The starting design is a 79-residue minibinder, built from four helices and a C-terminal tail, set against a hydroxylase from Pseudomonadota. Every structure and binding effect described here is computed rather than measured.

Target sequence: MFYQPELFPMIPAVAHGWETILRELDELAQAAFIKWPETNIYDGNWTVFPLFKAEQRVEQNCLLCPETTRLLETVPGLVNAGFSSLAPGTYIGPHYGYTNEVLRCHIGLKPSENCAIRVGPDVRSWSAGSCLVFDDTTEHEAWNRGTKTRVVLLFDFKRDPSRTVTFPAEFHTY

Starting binder: SENLTPEERAEKIIEEKLPIVLEAFENGDEETFFENFLEMNVYVTSAEAFEKAMKRAREHGLDEKEIEKLQRLFFIGFF

The binder's tail, F75 to F79, lies among target W36, W46, P50 and H95, and its backbone hydrogen bonds to target N80 and R104. Binder F34, L38 and L73 cover the target's F167 and F171. At the end of the second helix, binder N41, V42 and T45 meet the target stretch from K53 to Q60, while binder R72 forms a salt bridge with target E38. Each mutant is compared with the incumbent, the best design so far.

The predicted binding call for E30Q+F79M is no change. Binder Q30 still rests on target H172, hydrogen bonding to its backbone. At binder position 79, methionine keeps target W36 but trades W46 and H95 for Y98. One set of nonpolar contacts seems about as good as the other, and the starting design stays.

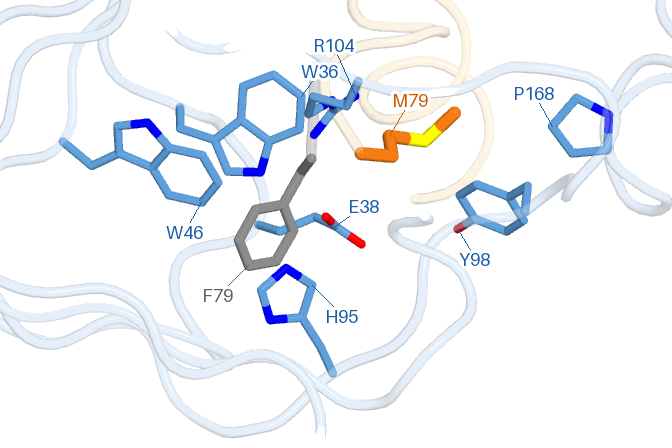
F79M beside target W36, W46, H95 and Y98, with the old side chain in gray, the new one in orange and target residues in blue. Throughout, dashed lines are the polar contacts of just the one model drawn; a bond that most other predictions lack is treated as absent in the text.

For F79R, the computed verdict is strongly stabilizing for binding. The phenylalanine only packed against target W36, W46 and H95. Arginine gives up W46, keeps the other two and reaches target I41. It also forms a salt bridge with target E38 and a hydrogen bond to the backbone of Y96, while its own backbone bonds to R104. The site probably rewards a side chain that can lie along aromatic rings and still deliver a positive charge, which neither phenylalanine nor methionine can do. This mutant becomes the incumbent.

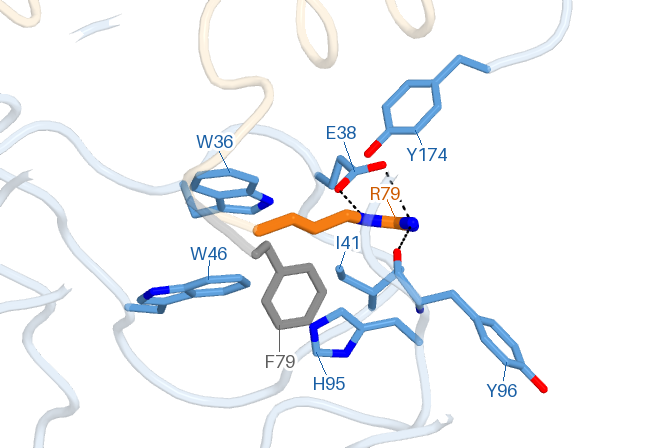
F79R among target W36, E38, I41, H95 and Y96.

With T45S+L73W, predicted binding improves relative to the incumbent. Binder T45 touched target V58 and hydrogen bonded to Q60, whereas serine makes a backbone hydrogen bond with N61. At binder position 73, tryptophan keeps the leucine's contact with target F171 and extends to P168. A broad ring suits a surface of proline and phenylalanine, but the two contributions cannot be separated. Both mutations are carried forward.

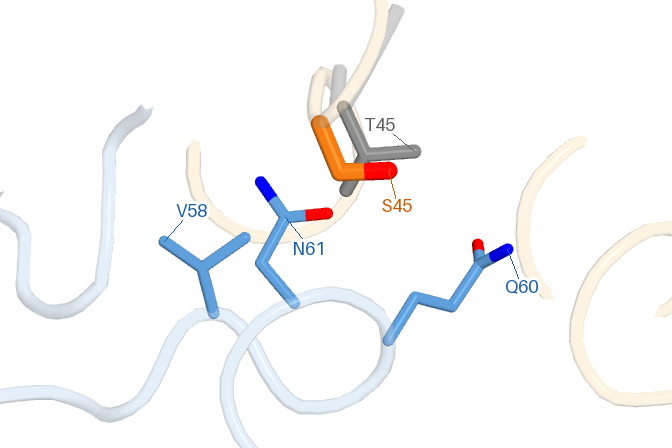
T45S next to target V58, Q60 and N61.

The model says A47K+R72D greatly weakens the interface. Binder K47 retains the alanine's contact with target I34 and adds hydrogen bonds to the backbone of target A31 and F33. However, D72 puts a negative charge beside target E38, where arginine had packed, and binder N41 and V44 lose their backbone bonds with target K53. Charge repulsion is a likely cause, though the lysine may share the blame. The pair is dropped.

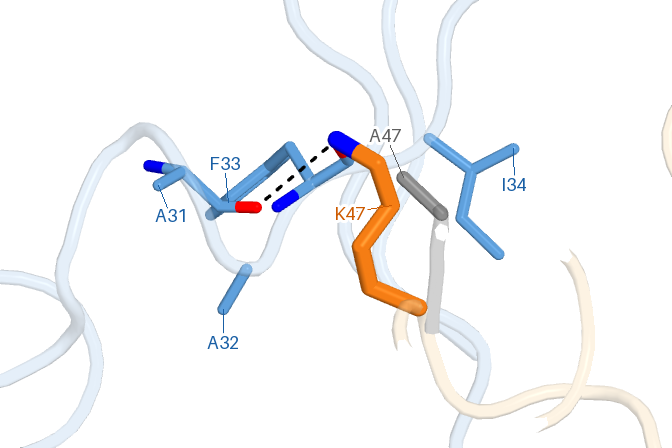
A47K alongside target A31, A32, F33 and I34.

Under G77L, predicted affinity goes down sharply. The binder's glycine offered only a backbone hydrogen bond with target R104. Leucine keeps it, adds another with target N80 and packs against A54, N80 and F167, so lost contacts at this position cannot explain the result. The tail may need glycine's small size or its unusual backbone freedom. G77 stays.

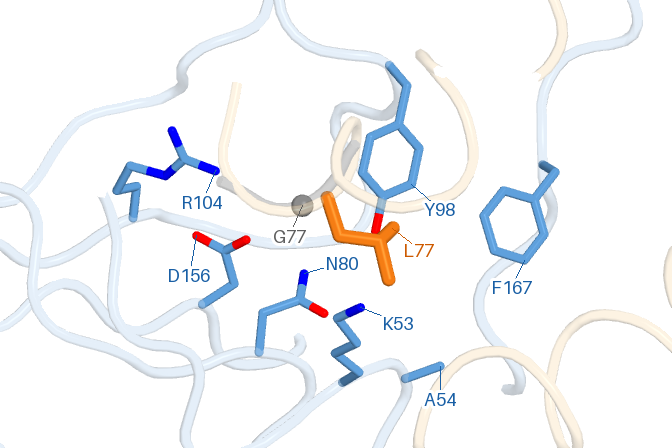
G77L surrounded by target A54, N80, R104 and F167.

F25L+S46M is evaluated next, and the computed call is strongly unfavorable. In the incumbent, binder F25 only grazes target H172, and binder S46 only grazes target I34. The mutant cannot be placed reliably on the target, so there are no new contacts to interpret. Such light contacts do not account for the loss, and neither mutation is kept.

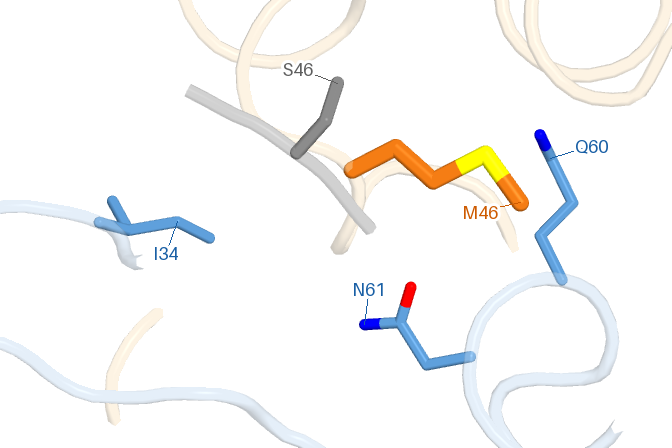
S46M, overlaid on the incumbent's pose, near target I34, Q60 and N61.

The predicted binding call for A47S is no change. The binder's alanine packed against target I34, while serine hydrogen bonds to the backbone of target F33. A small nonpolar contact is exchanged for a small polar one, apparently at even value, and the incumbent holds.

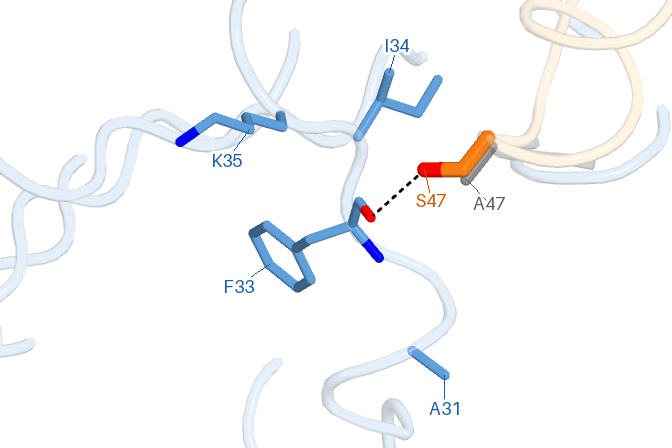
A47S beside target A31, F33, I34 and K35.

For E30A+I76P, the modelled verdict is stabilizing for binding. Binder E30 had only a faint contact with target H172, and alanine settles against A169 and F171, a patch that suits a nonpolar group. Binder I76 lay on target Y98, F167 and Y174, whereas proline packs against K53 and N80. Binder W73 now picks up target Y98, and F75 reaches target P50. Proline restricts the backbone and may help hold the tail in shape, although either mutation could be responsible. Both enter the new incumbent.

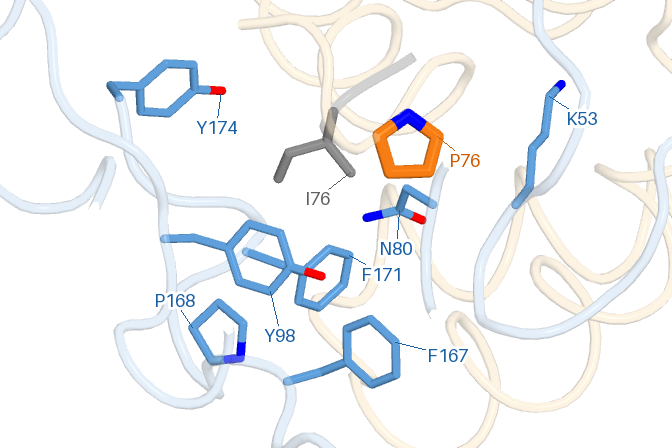
I76P with target K53, N80, Y98, F167 and Y174.

With V42P, predicted binding weakens relative to the incumbent. Valine and proline both pack against target Q56, so that contact gives no explanation. Binder position 42 belongs to the second helix, and proline, which lacks a backbone NH, may distort it next to the residues holding target K53. Valine is retained.

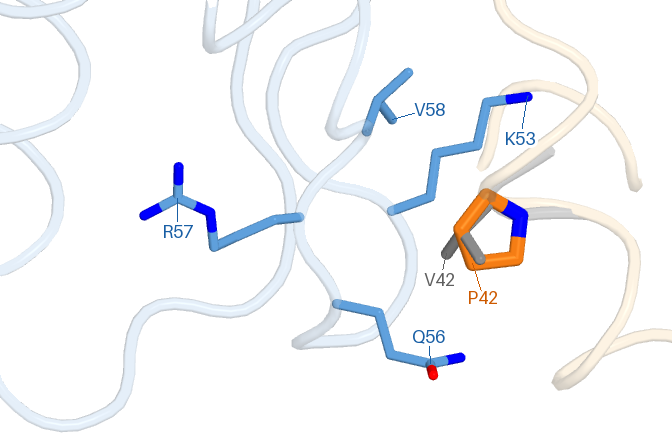
V42P near target K53, Q56, R57 and V58.

The model says S46A weakens the interface by a wide margin. The binder's serine hardly touched target I34, and alanine packs against Q60 instead. The whole binder shifts: its P6 moves onto target E59, Q60 and L63, while its F25 leaves target F171 and H172 and its A30 leaves F171. The serine hydroxyl may help shape the binder's own loop, which would also fit the loss with the mutant containing S46M. A residue can evidently matter while making little contact, and S46 stays.

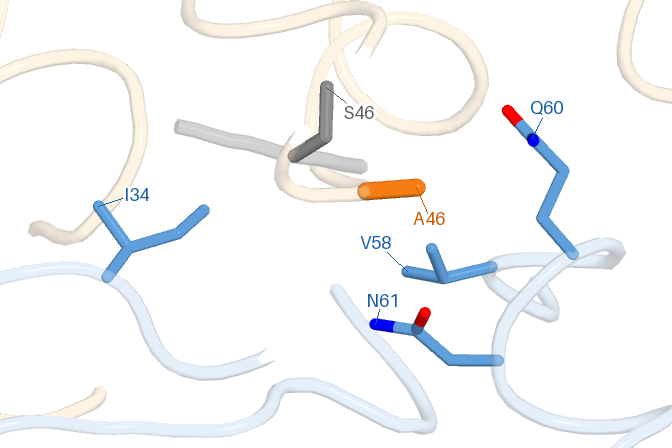
S46A near target I34, V58, Q60 and N61.

Under F25L+Q71G, expected affinity falls steeply. In the current incumbent, binder F25 packs against target F171 and H172, but leucine finds no lasting partner. Glycine at binder position 71 keeps only a trace of the glutamine's contact with target P37, and may also loosen its helix. The binder again shifts, and its N41 stops packing on target K53. Both mutants containing F25L fare poorly, which suggests the ring is useful, but each carries a second mutation. The incumbent stands.

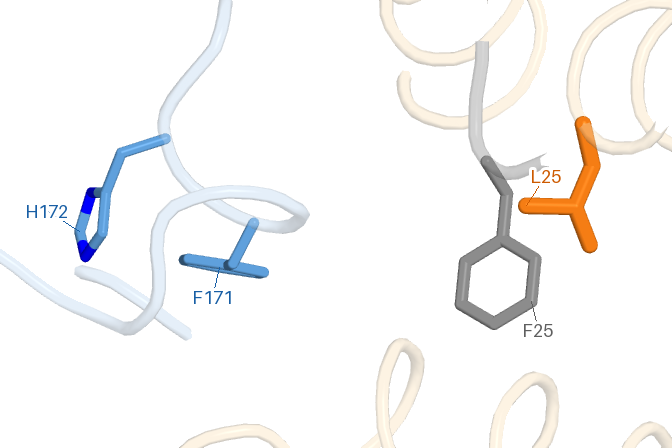
F25L facing target F171 and H172.

A47S is evaluated again on the updated incumbent, and the computed call is neutral. Alanine now just brushes target I34, and serine brushes target F33, I34 and K35. This edge of the interface seems indifferent to the choice between these two small residues, so A47 remains.

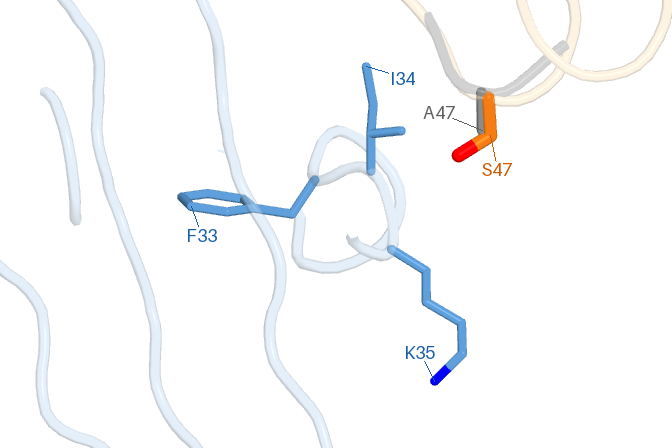
A47S beside target F33, I34 and K35.

The predicted binding call for F33Y+A47M is a large loss. Binder F33 had packed against target F171, and binder A47 had sat lightly by target I34. The mutant yields no trustworthy pose. A hydroxyl might be unwelcome in the aromatic contact, or methionine might be too bulky at a position where lysine was also part of a large loss. Neither idea is tested separately, and both mutations are discarded.

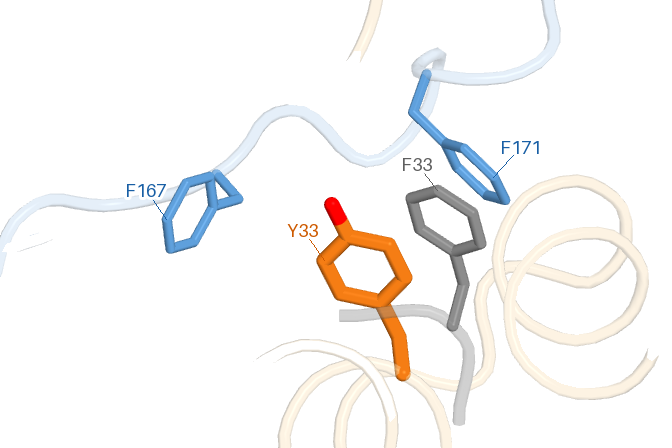
F33Y, overlaid on the incumbent's pose, near target F167 and F171.

For V42P+A47S, the computed verdict is destabilizing for binding. Binder P42 touches target Q56 just as valine did, and S47 hydrogen bonds to the backbone of target F33. Since A47S alone is neutral and V42P alone is a loss, the proline is the probable cause. The incumbent is unchanged.

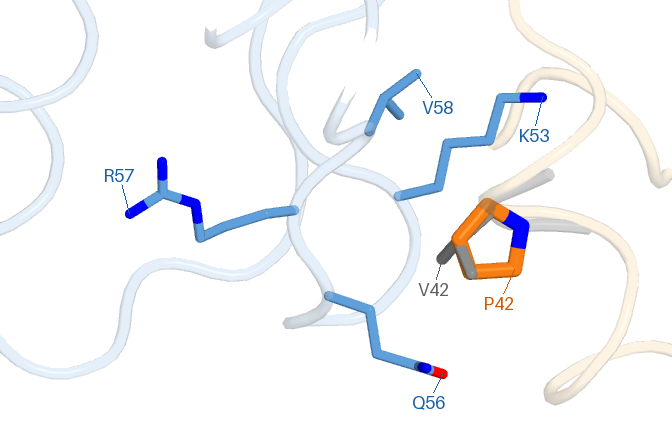
V42P with target K53, Q56, R57 and V58.

With P6L+E68Q, predicted binding is about level with the incumbent. Binder L6 packs against target E59 and Q60, where proline only skimmed Q60. Binder Q68 loses the glutamate's faint contact with target E38. Both positions look peripheral, and a leucine against polar side chains probably earns little. Neither mutation is adopted.

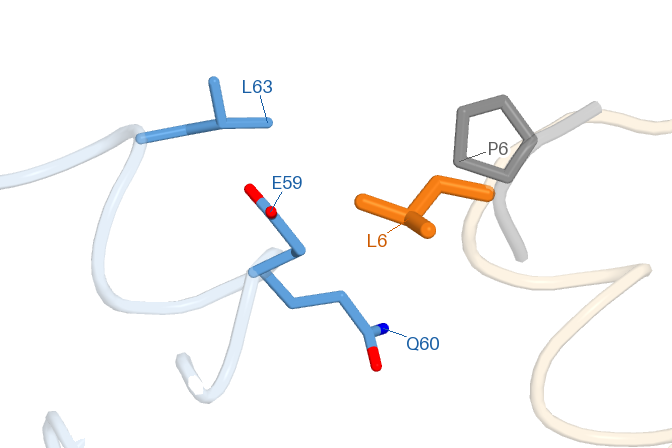
P6L next to target E59, Q60 and L63.

The model says N41K+F75Q severely weakens the interface. Binder N41 held target K53 through packing and hydrogen bonds, and binder F75 packed against target I34, W36, P37, P50 and K53. No dependable pose emerges for the mutant. Lysine would bring like charge toward target K53, and glutamine would replace a well-surrounded ring with a polar group, so either could do the damage. The pair is rejected.

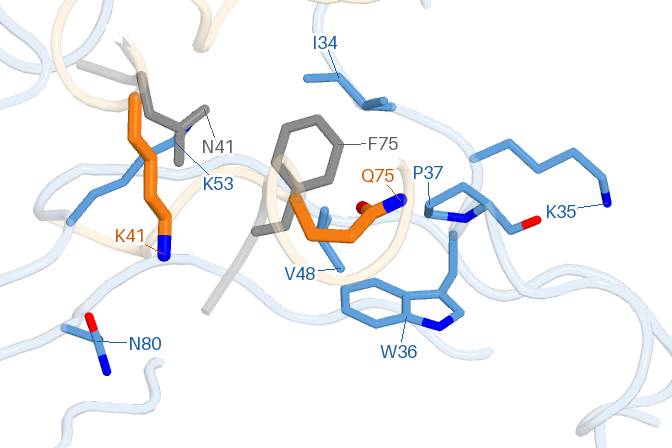
F75Q and N41K, overlaid on the incumbent's pose, among target I34, W36, P37 and K53.

The best design overall carries E30A+T45S+L73W+I76P+F79R. It is predicted to bind far better than the starting design, and its interface is modelled with confidence.

Final binder: SENLTPEERAEKIIEEKLPIVLEAFENGDAETFFENFLEMNVYVSSAEAFEKAMKRAREHGLDEKEIEKLQRWFFPGFR

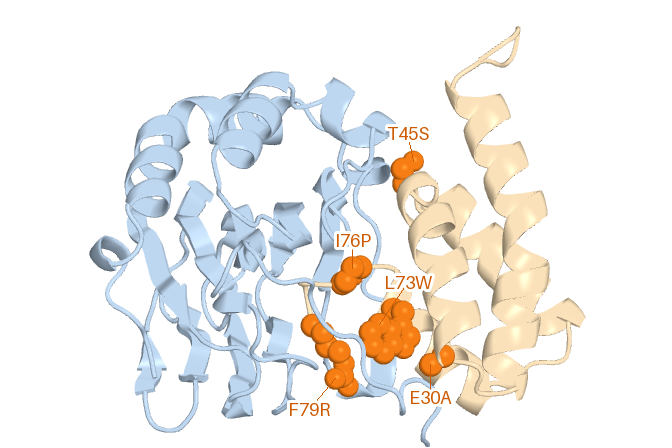
The whole final complex, with the target in pale blue, the binder in pale orange and the side chains that differ from the start as orange spheres.

For this target, the predictions favor a binder anchored by its tail. The clearest preferences, each supported by a single mutation, are arginine at binder position 79 to pair with target E38 and lie against W36, and glycine at 77 beside target R104. Around them, the best design keeps the rings of binder F75 and F78 on target W36 and P50, with proline at 76. It covers the target's F167 to H172 stretch with nonpolar side chains, namely binder F25, A30, F33, F34, L38 and W73. It also holds target K53 with the neutral, polar N41 and offers target E38 a second positive charge from R72. The evidence for these choices comes from contacts and paired mutations, so it is less direct.

The predictions also favor keeping serine at binder position 46 and a small residue at 47. They argue against proline at 42 and bulk at 77 and, more tentatively, against placing like charge beside target E38 or K53 or giving up the aromatic rings at binder positions 25 and 75.